# Reading a Two-Helix Binder Against a DUF1801 Domain

## The surface under the binder

The target is a DUF1801 domain-containing protein from unclassified Psychrosphaera. The binder is a minibinder that lays two helices across a face built from β-strands and the loops beside them. The structures are computed, and so is each effect on binding, judged from how a structure prediction model rated the interface; nothing here has been measured.

Target sequence: MQYDVNTPEHYVAALEDDWRKEKLLLLQQKILEMAPETELSINYKMLCFKINDIVMCHLNAQKNTVSLYVGNISKVDPTGQLLKGYNLGKGCIRLSKTKSITNENFTSFLTKMVTMGRSGIDLSC

Starting binder, the first template: MSRRDELTRRQLAFAQSIIADAREDAMETAKQRGEEGTEGEIEEAEEEAQELAEIVLEELRRL

Folding the sequences together gives this model.
């Protein structure tokens, strides 16, 4: 269920204290550590990550998943090897409670996503 | 294309991608939950997908 929030601080405050909050905050931390210049805001009632005013991705805690909306995942992971075993939409990664975000391949995916976003590469399609 | 036009195009493309994935997620959840027999979970997934789509569509109208 979407929270009626307008700032990242309000978004985090609205989250229930469960696995979704934990996973969302760890993802946020990993992205911000990879790119400290990232501006965090709210778009579509989701967390929105921008670098140089360019939207890179959106992140949302949903009823059964923590979903990372990347856009064109295939530009980041053209072989599919980094996200093998993950539940993918056409432009998002749907993370269940038990799905790791700290393993080497997922971390490599995030690193490439951030590198491409920092370079201004269009991930939206 | 100007920088403003390019950023607006990217916003539209992101919005369309989010709507498409939210709708697909609801359909996949409905299939899985139907096999497991929980009507309440199916309704929750459909409601979530509809809420996300409405939020994104409302914001698109302001572009």
């Amino acid at each position: 269920m979407q929270y009626d929030v307008n700032t990242p601080e309000h978004y985090v405050a609205a989250l229930e204290d469960d696995w979704r909050k934990e996973k969302l905050l760890l993802l946020q931390q990993k992205i911000l550590e990879m790119a400290p210049e990232t501006e965090l805001s709210i778009n579509y009632k989701m967390l929105c990550f921008k670098i140089n005013d360019i939207v890179m991705c959106h992140l949302n805690a949903q009823k059964n998943t923590v979903s990372l909306y990347v856009g064109n995942i295939s530009k980041v992971d053209p072989t599919g090897q980094l996200l093998k075993g993950y539940n993918l939409g056409k432009g998002c990664i749907r993370l269940s409670k038990t799905k790791s975000i700290t393993n080497e391949n997922f971390t490599s995916f995030l690193t490439k996503m951030v590198t491409m976003g920092r370079s201004g590469i269009d991930l939206s399609c | 294309m100007s920088r403003r036009d390019e950023l607006t195009r990217r916003q539209l493309a992101f919005a369309q991608s989010i709507i498409a994935d939210a709708r697909e997620d609801a359909m996949e959840t409905a299939k899985q939950r139907g096999e497991e027999g929980t009507e309440g979970e199916i309704e929750e997934a459909e409601e979530e997908a509809q809420e996300l789509a409405e939020i994104v569509l409302e914001e698109l109208r302001r572009l």

The middle of the target's face is greasy and partly aromatic, with Y44, M46, I54, V55, H58 and Y69. Charge sits around it: D122 near one end of the binder's helix 1, R94 near the other, and K63 beside helix 2. In the starting model, the binder's L7, F14 and I18 lie over the greasy middle, R9 pairs with D122, D25 pairs with R94, and E48 reaches M1 and K63.

## The Y44 patch and the Q2 edge

The first design carries I18F + V56M, one edit on each helix. Computed binding goes down sharply. In the template, I18 packs against the target's Y44, M46, H58 and Y69, and V56 rests on Y44. With both edits the model no longer settles on a pose it trusts, so the new contacts cannot be read. Phenylalanine is bulkier than isoleucine and may not fit among those four residues, though V56M could share the blame. The template stays as it was.

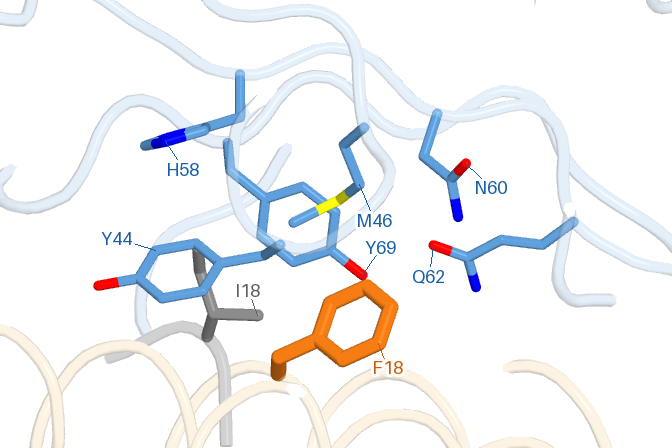
Close-up of I18F beside target residues Y44, M46, H58 and Y69, with the old side chain in gray, the new one in orange and the target in blue. The close-ups each come from a single predicted structure, whose polar contacts are dashed; the text goes by what most predictions agree on, which may be fewer bonds.

The next design edits helix 2 alone, with E51Q + L52A. Its predicted affinity is about the same as the template's. E51 had used its side chain to hydrogen-bond the backbone of Q2, and L52 had packed on Q2 and M46. Neither Q51 nor A52 keeps a steady contact with the target. That so much can vanish at so little computed cost suggests these contacts add little here. The template is kept.

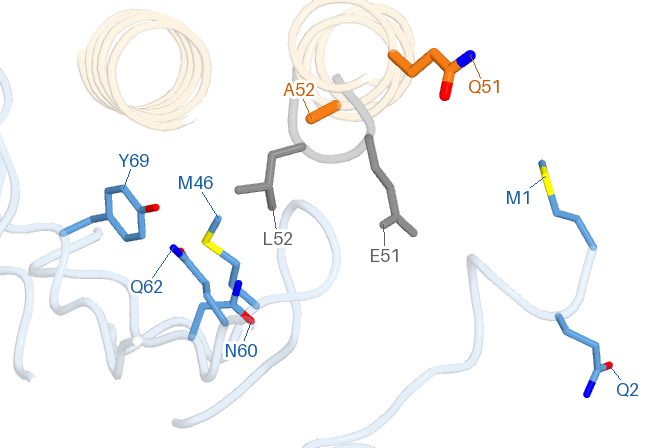
Close-up of E51Q and L52A near target residues M1, Q2 and M46.

## Opposite V55, and back along helix 2

Q11K + F14A changes two helix 1 positions that face the target's strands. The design is expected to be a weaker binder. Q11 had made a hydrogen bond to Y44 through its own backbone, while the ring of F14 had packed on V55, H58 and S124. The altered design has no reliably predicted pose. Alanine is far smaller than phenylalanine, so lost greasy contact is a plausible reason, but Q11K is not separated from it. The template does not change.

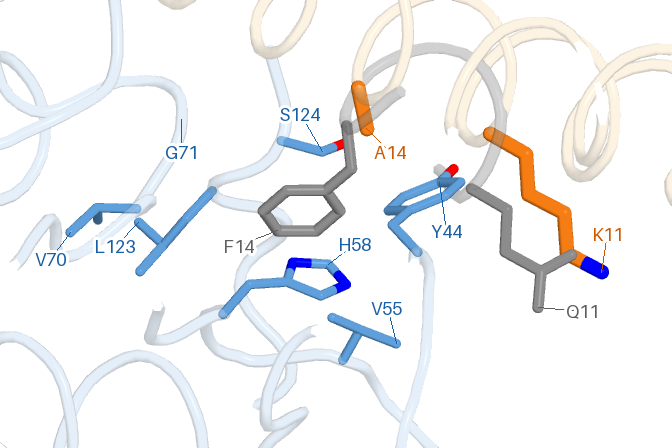
Close-up of Q11K and F14A near target residues Y44, V55, H58 and S124.

F14N + E51M returns to the same ring, now with a small polar replacement, and pairs it with an edit on helix 2. Computed binding barely moves. N14 makes only faint contact with V55 and S124, and M51 still packs on Q2 but without the old hydrogen bond. Meanwhile the binder's R10 gains a salt bridge with D122, an attraction of opposite charges that may offset the loss at position 14. The template remains in place.

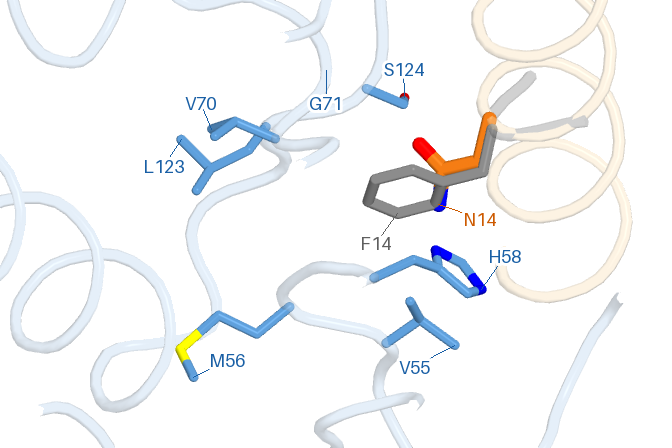
Close-up of F14N near target residues V55, H58, V70 and S124.

E48D + E51I works on the helix 2 face near the start of the target chain. The model expects no real change in affinity. D48 keeps a side-chain hydrogen bond to the backbone of M1 but loses the contacts E48 had with Q62 and K63; I51 packs on Q2, again without a hydrogen bond. Aspartate preserves the negative charge of glutamate on a shorter side chain, which may be why the swap is tolerated. The template carries on unchanged.

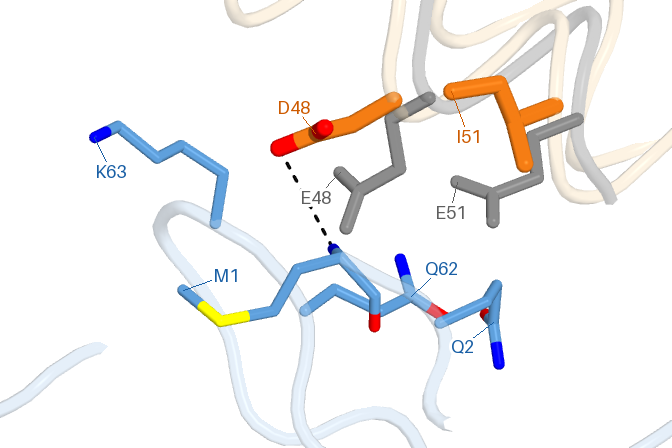
Close-up of E48D and E51I near target residues M1, Q2, Q62 and K63.

E6A + I55L puts one edit at each end of the interface. This design is expected to bind more weakly. E6 had sat close to D122, negative beside negative, and I55 had packed on Q2, Y44 and K45. The pose is again uncertain. Removing a like charge would not obviously hurt, and leucine is as greasy as isoleucine, so the contacts do not explain the result. The template stands.

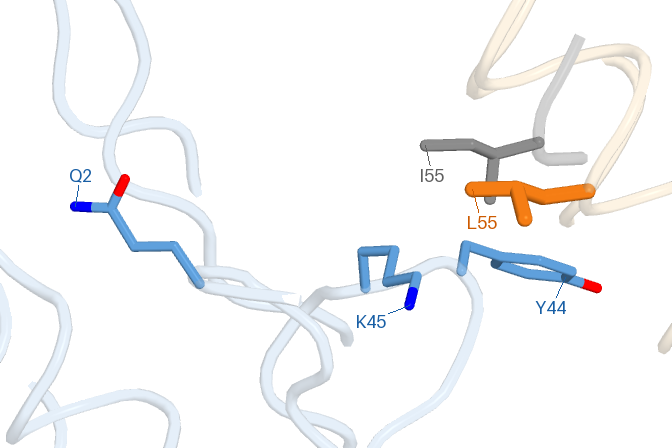
Close-up of I55L near target residues Q2, Y44 and K45.

## Where helix 1 meets S124 and C125

A13G + T29L edits helix 1 twice: once beside the target's S124, once where the template touches nothing. Computed binding goes up by a large margin. G13 only grazes S124 and C125, and L29 has no steady contact of its own. The gains lie nearby, where F14 now packs on L123 and S17 on C125. Glycine's lack of a side chain may let the helix sit closer, but T29L came along too, so the credit cannot be assigned. This design becomes the new template, with G13 and L29 carried forward.

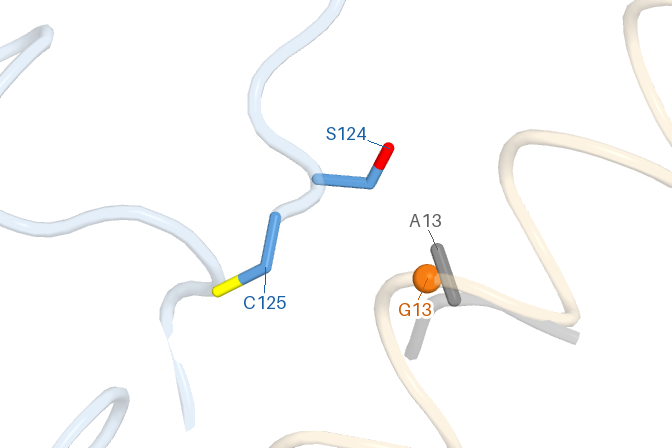
Close-up of A13G near target residues S124 and C125.

F14M + S17I tests two neighbors on that stretch. The design is expected to be a weaker binder. In the new template F14 spreads over V55, M56, V70, G71, L123 and S124, and M14 keeps only V70, G71 and S124. I17 trades the C125 contact for G71, K90 and S124. Methionine lacks the broad aromatic ring, a likely part of the loss, although S17I is not ruled out. The template with G13 and L29 is retained.

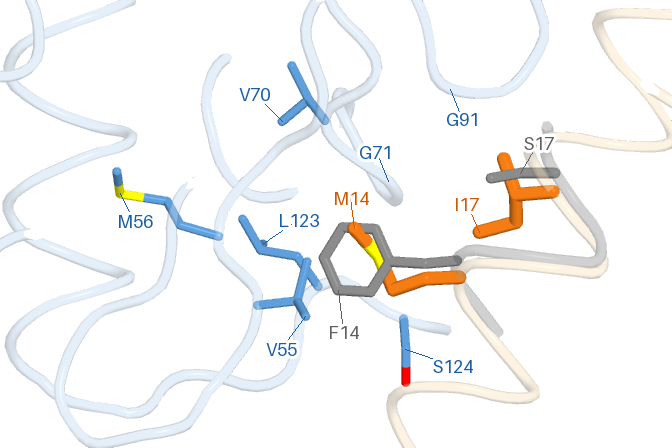
Close-up of F14M and S17I near target residues V55, V70, G71, L123 and S124.

S17T + G40Q makes a smaller change at position 17 and adds a side chain at the start of helix 2. Affinity is predicted to fall. T17 still packs on C125 and adds K90, while Q40, like G40, touches nothing steadily. Elsewhere I18 loses M46 and E44 loses its salt bridge with K63. Even the slight extra bulk of threonine may disturb the packing around it, but the paired edit leaves that open. Nothing is carried forward.

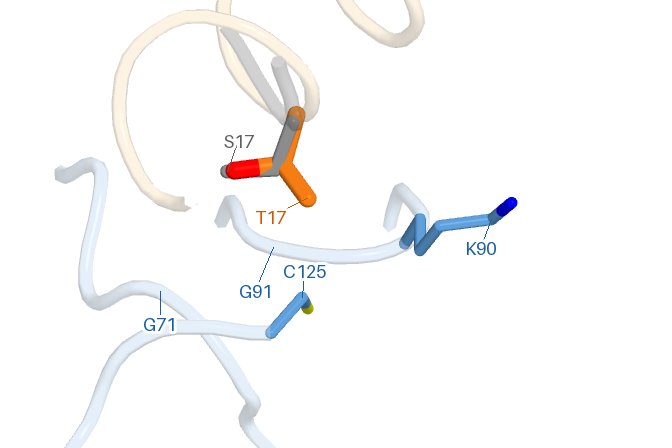
Close-up of S17T near target residues G71, K90, G91 and C125.

## From D122 across to K63

E6N + E48S removes a negative charge from each helix. Computed binding drops steeply. N6 has no steady contact, so the like charge near D122 is gone. S48 still hydrogen-bonds the backbone of M1 through its side chain, but loses Q62 and K63. Serine has no negative charge to set against the positive K63, which may matter here, though E6N changed as well. The template holds.

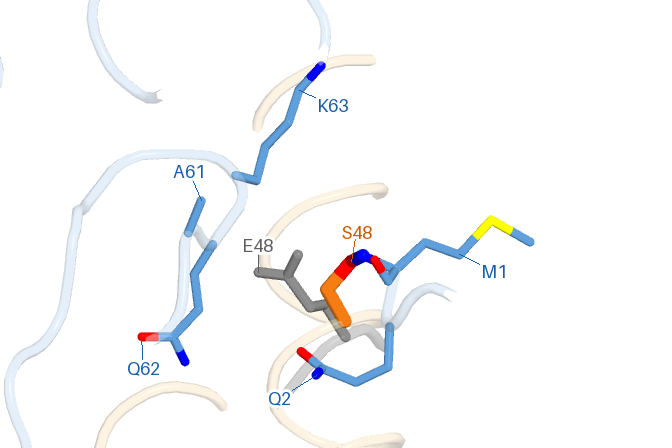
Close-up of E48S near target residues M1, Q2, Q62 and K63.

F14L + E41D trims a side chain on each helix. The result is expected to be a much weaker binder. L14 reaches only V55 and S124, and D41 no longer packs on K63 as E41 did. S17 also loses C125, and E24 loses a salt bridge with R94. Leucine is greasy but smaller than phenylalanine and not aromatic, so it probably covers this patch less well; the share due to E41D is unknown. The template is not replaced.

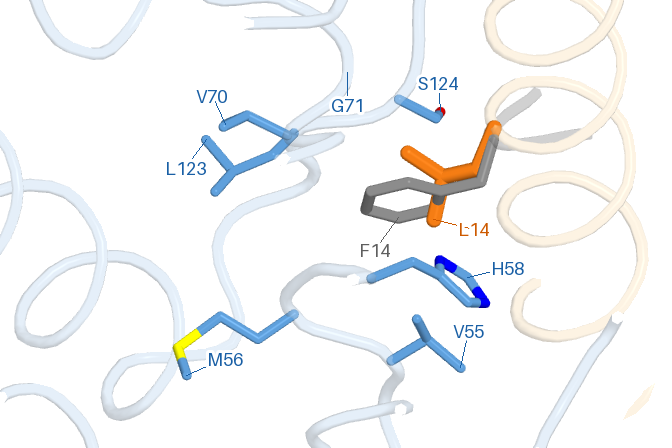
Close-up of F14L near target residues V55, M56, V70, L123 and S124.

R9M + A45K swaps a charge for a greasy chain on helix 1 and does the reverse on helix 2. Together the edits are expected to reduce affinity. R9 had a salt bridge with D122, whereas M9 only brushes S124. K45 still packs on K63 and gains contact and a hydrogen bond with N64. Even so, it places a positive charge beside a positive K63, a plausible cost that cannot be split from the loss of R9. The edits are dropped.

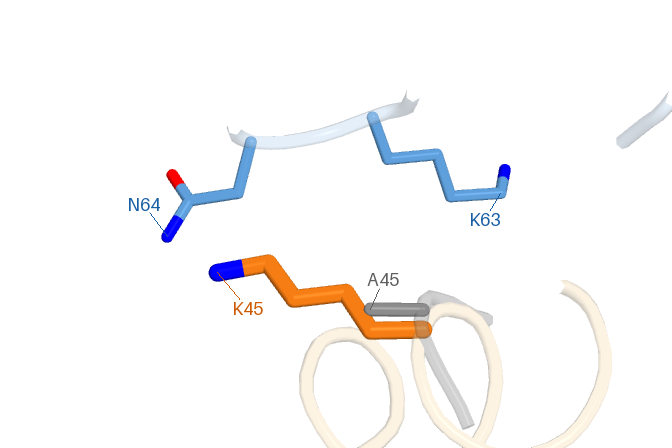
Close-up of A45K near target residues K63 and N64.

R9Q + R10Q neutralizes two adjacent arginines near D122. Computed binding falls far below the template's. Q9 loses the salt bridge and only brushes S124. R10 had packed on I54 and D122 and used its side chain to hydrogen-bond the backbone of G120; Q10 keeps D122 and hydrogen-bonds the backbone of V55 instead. Losing both positive charges opposite D122 may explain the drop, but the pair does not show which arginine counts. The template keeps both.

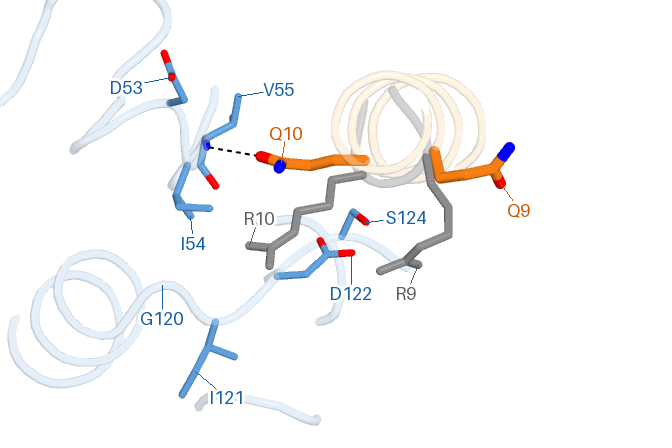
Close-up of R9Q and R10Q near target residues I54, V55, G120, D122 and S124.

R10N + E41N puts a short amide on each helix. The design is expected to be a stronger binder. N10 packs on I54, V55 and D122, and its side chain hydrogen-bonds both D122 and the backbone of V55. N41 only skims N64, where E41 had packed on K63. R9 loses its salt bridge with D122, yet the overall prediction improves. Asparagine is small and polar, which may suit the mixed surface around V55 and D122, with the role of E41N unresolved. Both edits join G13 and L29 in the new template.

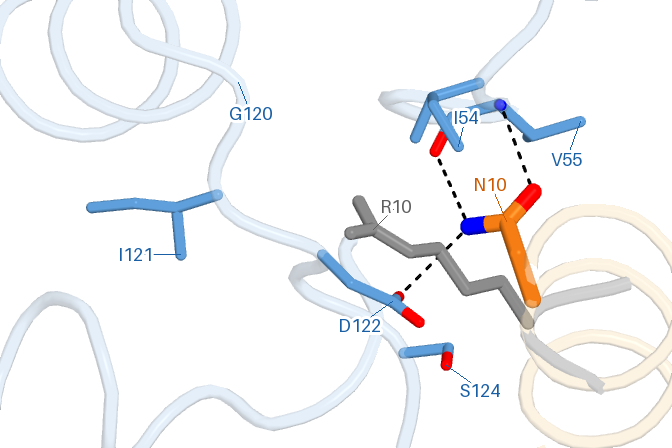
Close-up of R10N near target residues I54, V55, G120 and D122.

## Beside C92, and the binder's outer positions

S17V + D21A changes two helix 1 positions one turn apart. Computed binding goes down. V17 leaves C125 for Y69, G71 and G91. D21 had used its side chain to hydrogen-bond the backbone of K90, G91 and C92; A21 keeps only packing on Y69 and C92 and its own backbone's hydrogen bond to R94. Alanine cannot replace those side-chain hydrogen bonds, a likely part of the loss alongside S17V. The template continues as before.

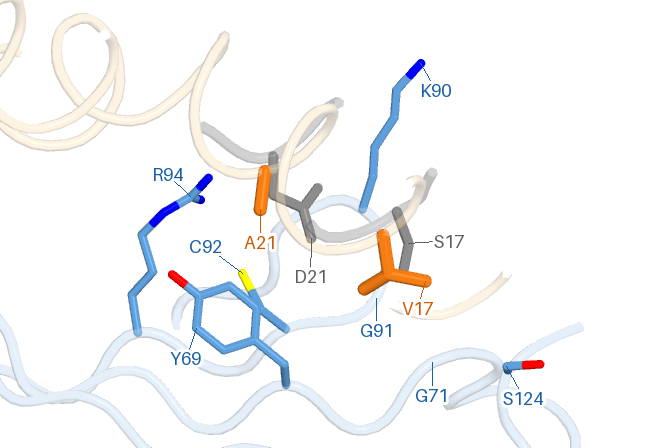
Close-up of S17V and D21A near target residues Y69, K90, G91, C92 and R94.

M27E + E46I exchanges a greasy residue for a charged one on helix 1 and the opposite on helix 2. Predicted affinity improves. Neither position touches the target before or after. Elsewhere E24 gains a salt bridge with R94, A45 packs on K63, and the backbone of E48 hydrogen-bonds Q2, while E28 and L29 lose contacts. How the edits would bring this about is not clear from the contacts. Both are carried forward.

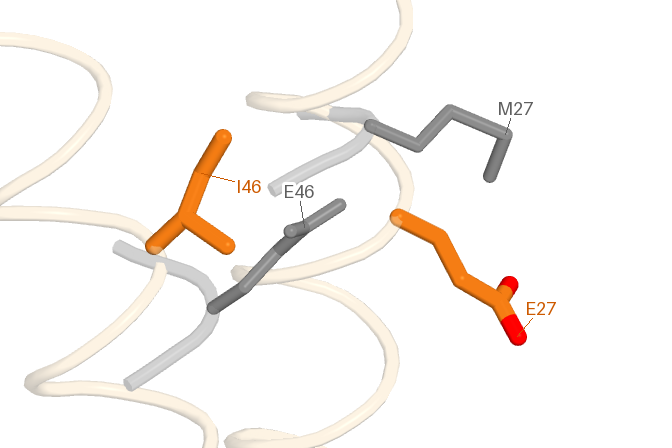
Close-up of M27E and E46I, with the old binder laid onto the new pose and no target residue close enough to be drawn.

E35S + E47Q removes one negative charge from the loop between the helices and one from helix 2. The model sees essentially no difference in binding. None of these side chains, old or new, has a steady contact with the target, which fits the flat result. The template is left alone.

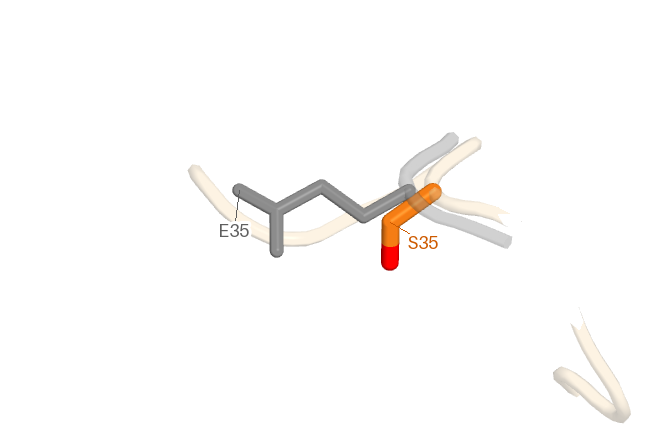
Close-up of E35S, with no target residue close enough to be drawn.

## The finished interface

The best design overall is the one that added M27E + E46I. It carries A13G, T29L, R10N, E41N, M27E and E46I, and its computed binding is far above that of the starting binder.

Final binder: MSRRDELTRNQLGFAQSIIADAREDAEELAKQRGEEGTEGNIEEAIEEAQELAEIVLEELRRL

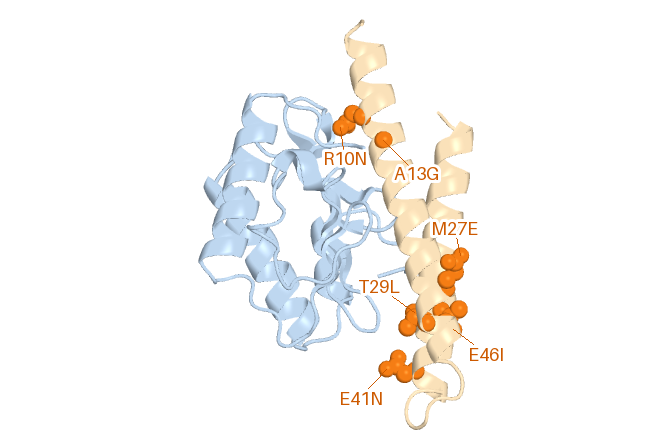
The whole final complex, with the target in pale blue, the binder in pale orange and the side chains that differ from the start as orange spheres.

## What this target wants from a binder

The predictions favor a greasy center on helix 1. Position 14 suits a broad aromatic: F14 covers V55, M56, C57, H58, V70, G71 and S124 in the final model, and Ala, Met and Leu each came with a predicted loss. Asparagine was tolerated in the starting template, so the preference is not absolute, and every swap had a partner. At position 18, isoleucine fits among Y44, M46, H58 and Y69, and a larger ring is a risk.

Around that center, small residues look best near S124 and C125: glycine at 13, and serine at 17, where Ile, Thr and Val all accompanied weaker predictions. Position 10 favors a short polar Asn near V55 and D122 over Gln. Keeping R9 seems prudent, though its salt bridge is absent from the better-scoring R10N + E41N design. An acid at 21 suits the exposed backbone of K90, G91 and C92, and acids at 24 and 25 pair with R94.

On helix 2, an acid at 48 and E44 suit K63, and added positive charge there is best avoided. Position 51 is forgiving, since Gln, Met and Ile all left the prediction about level. Most edits came in pairs, so these are preferences to test one at a time.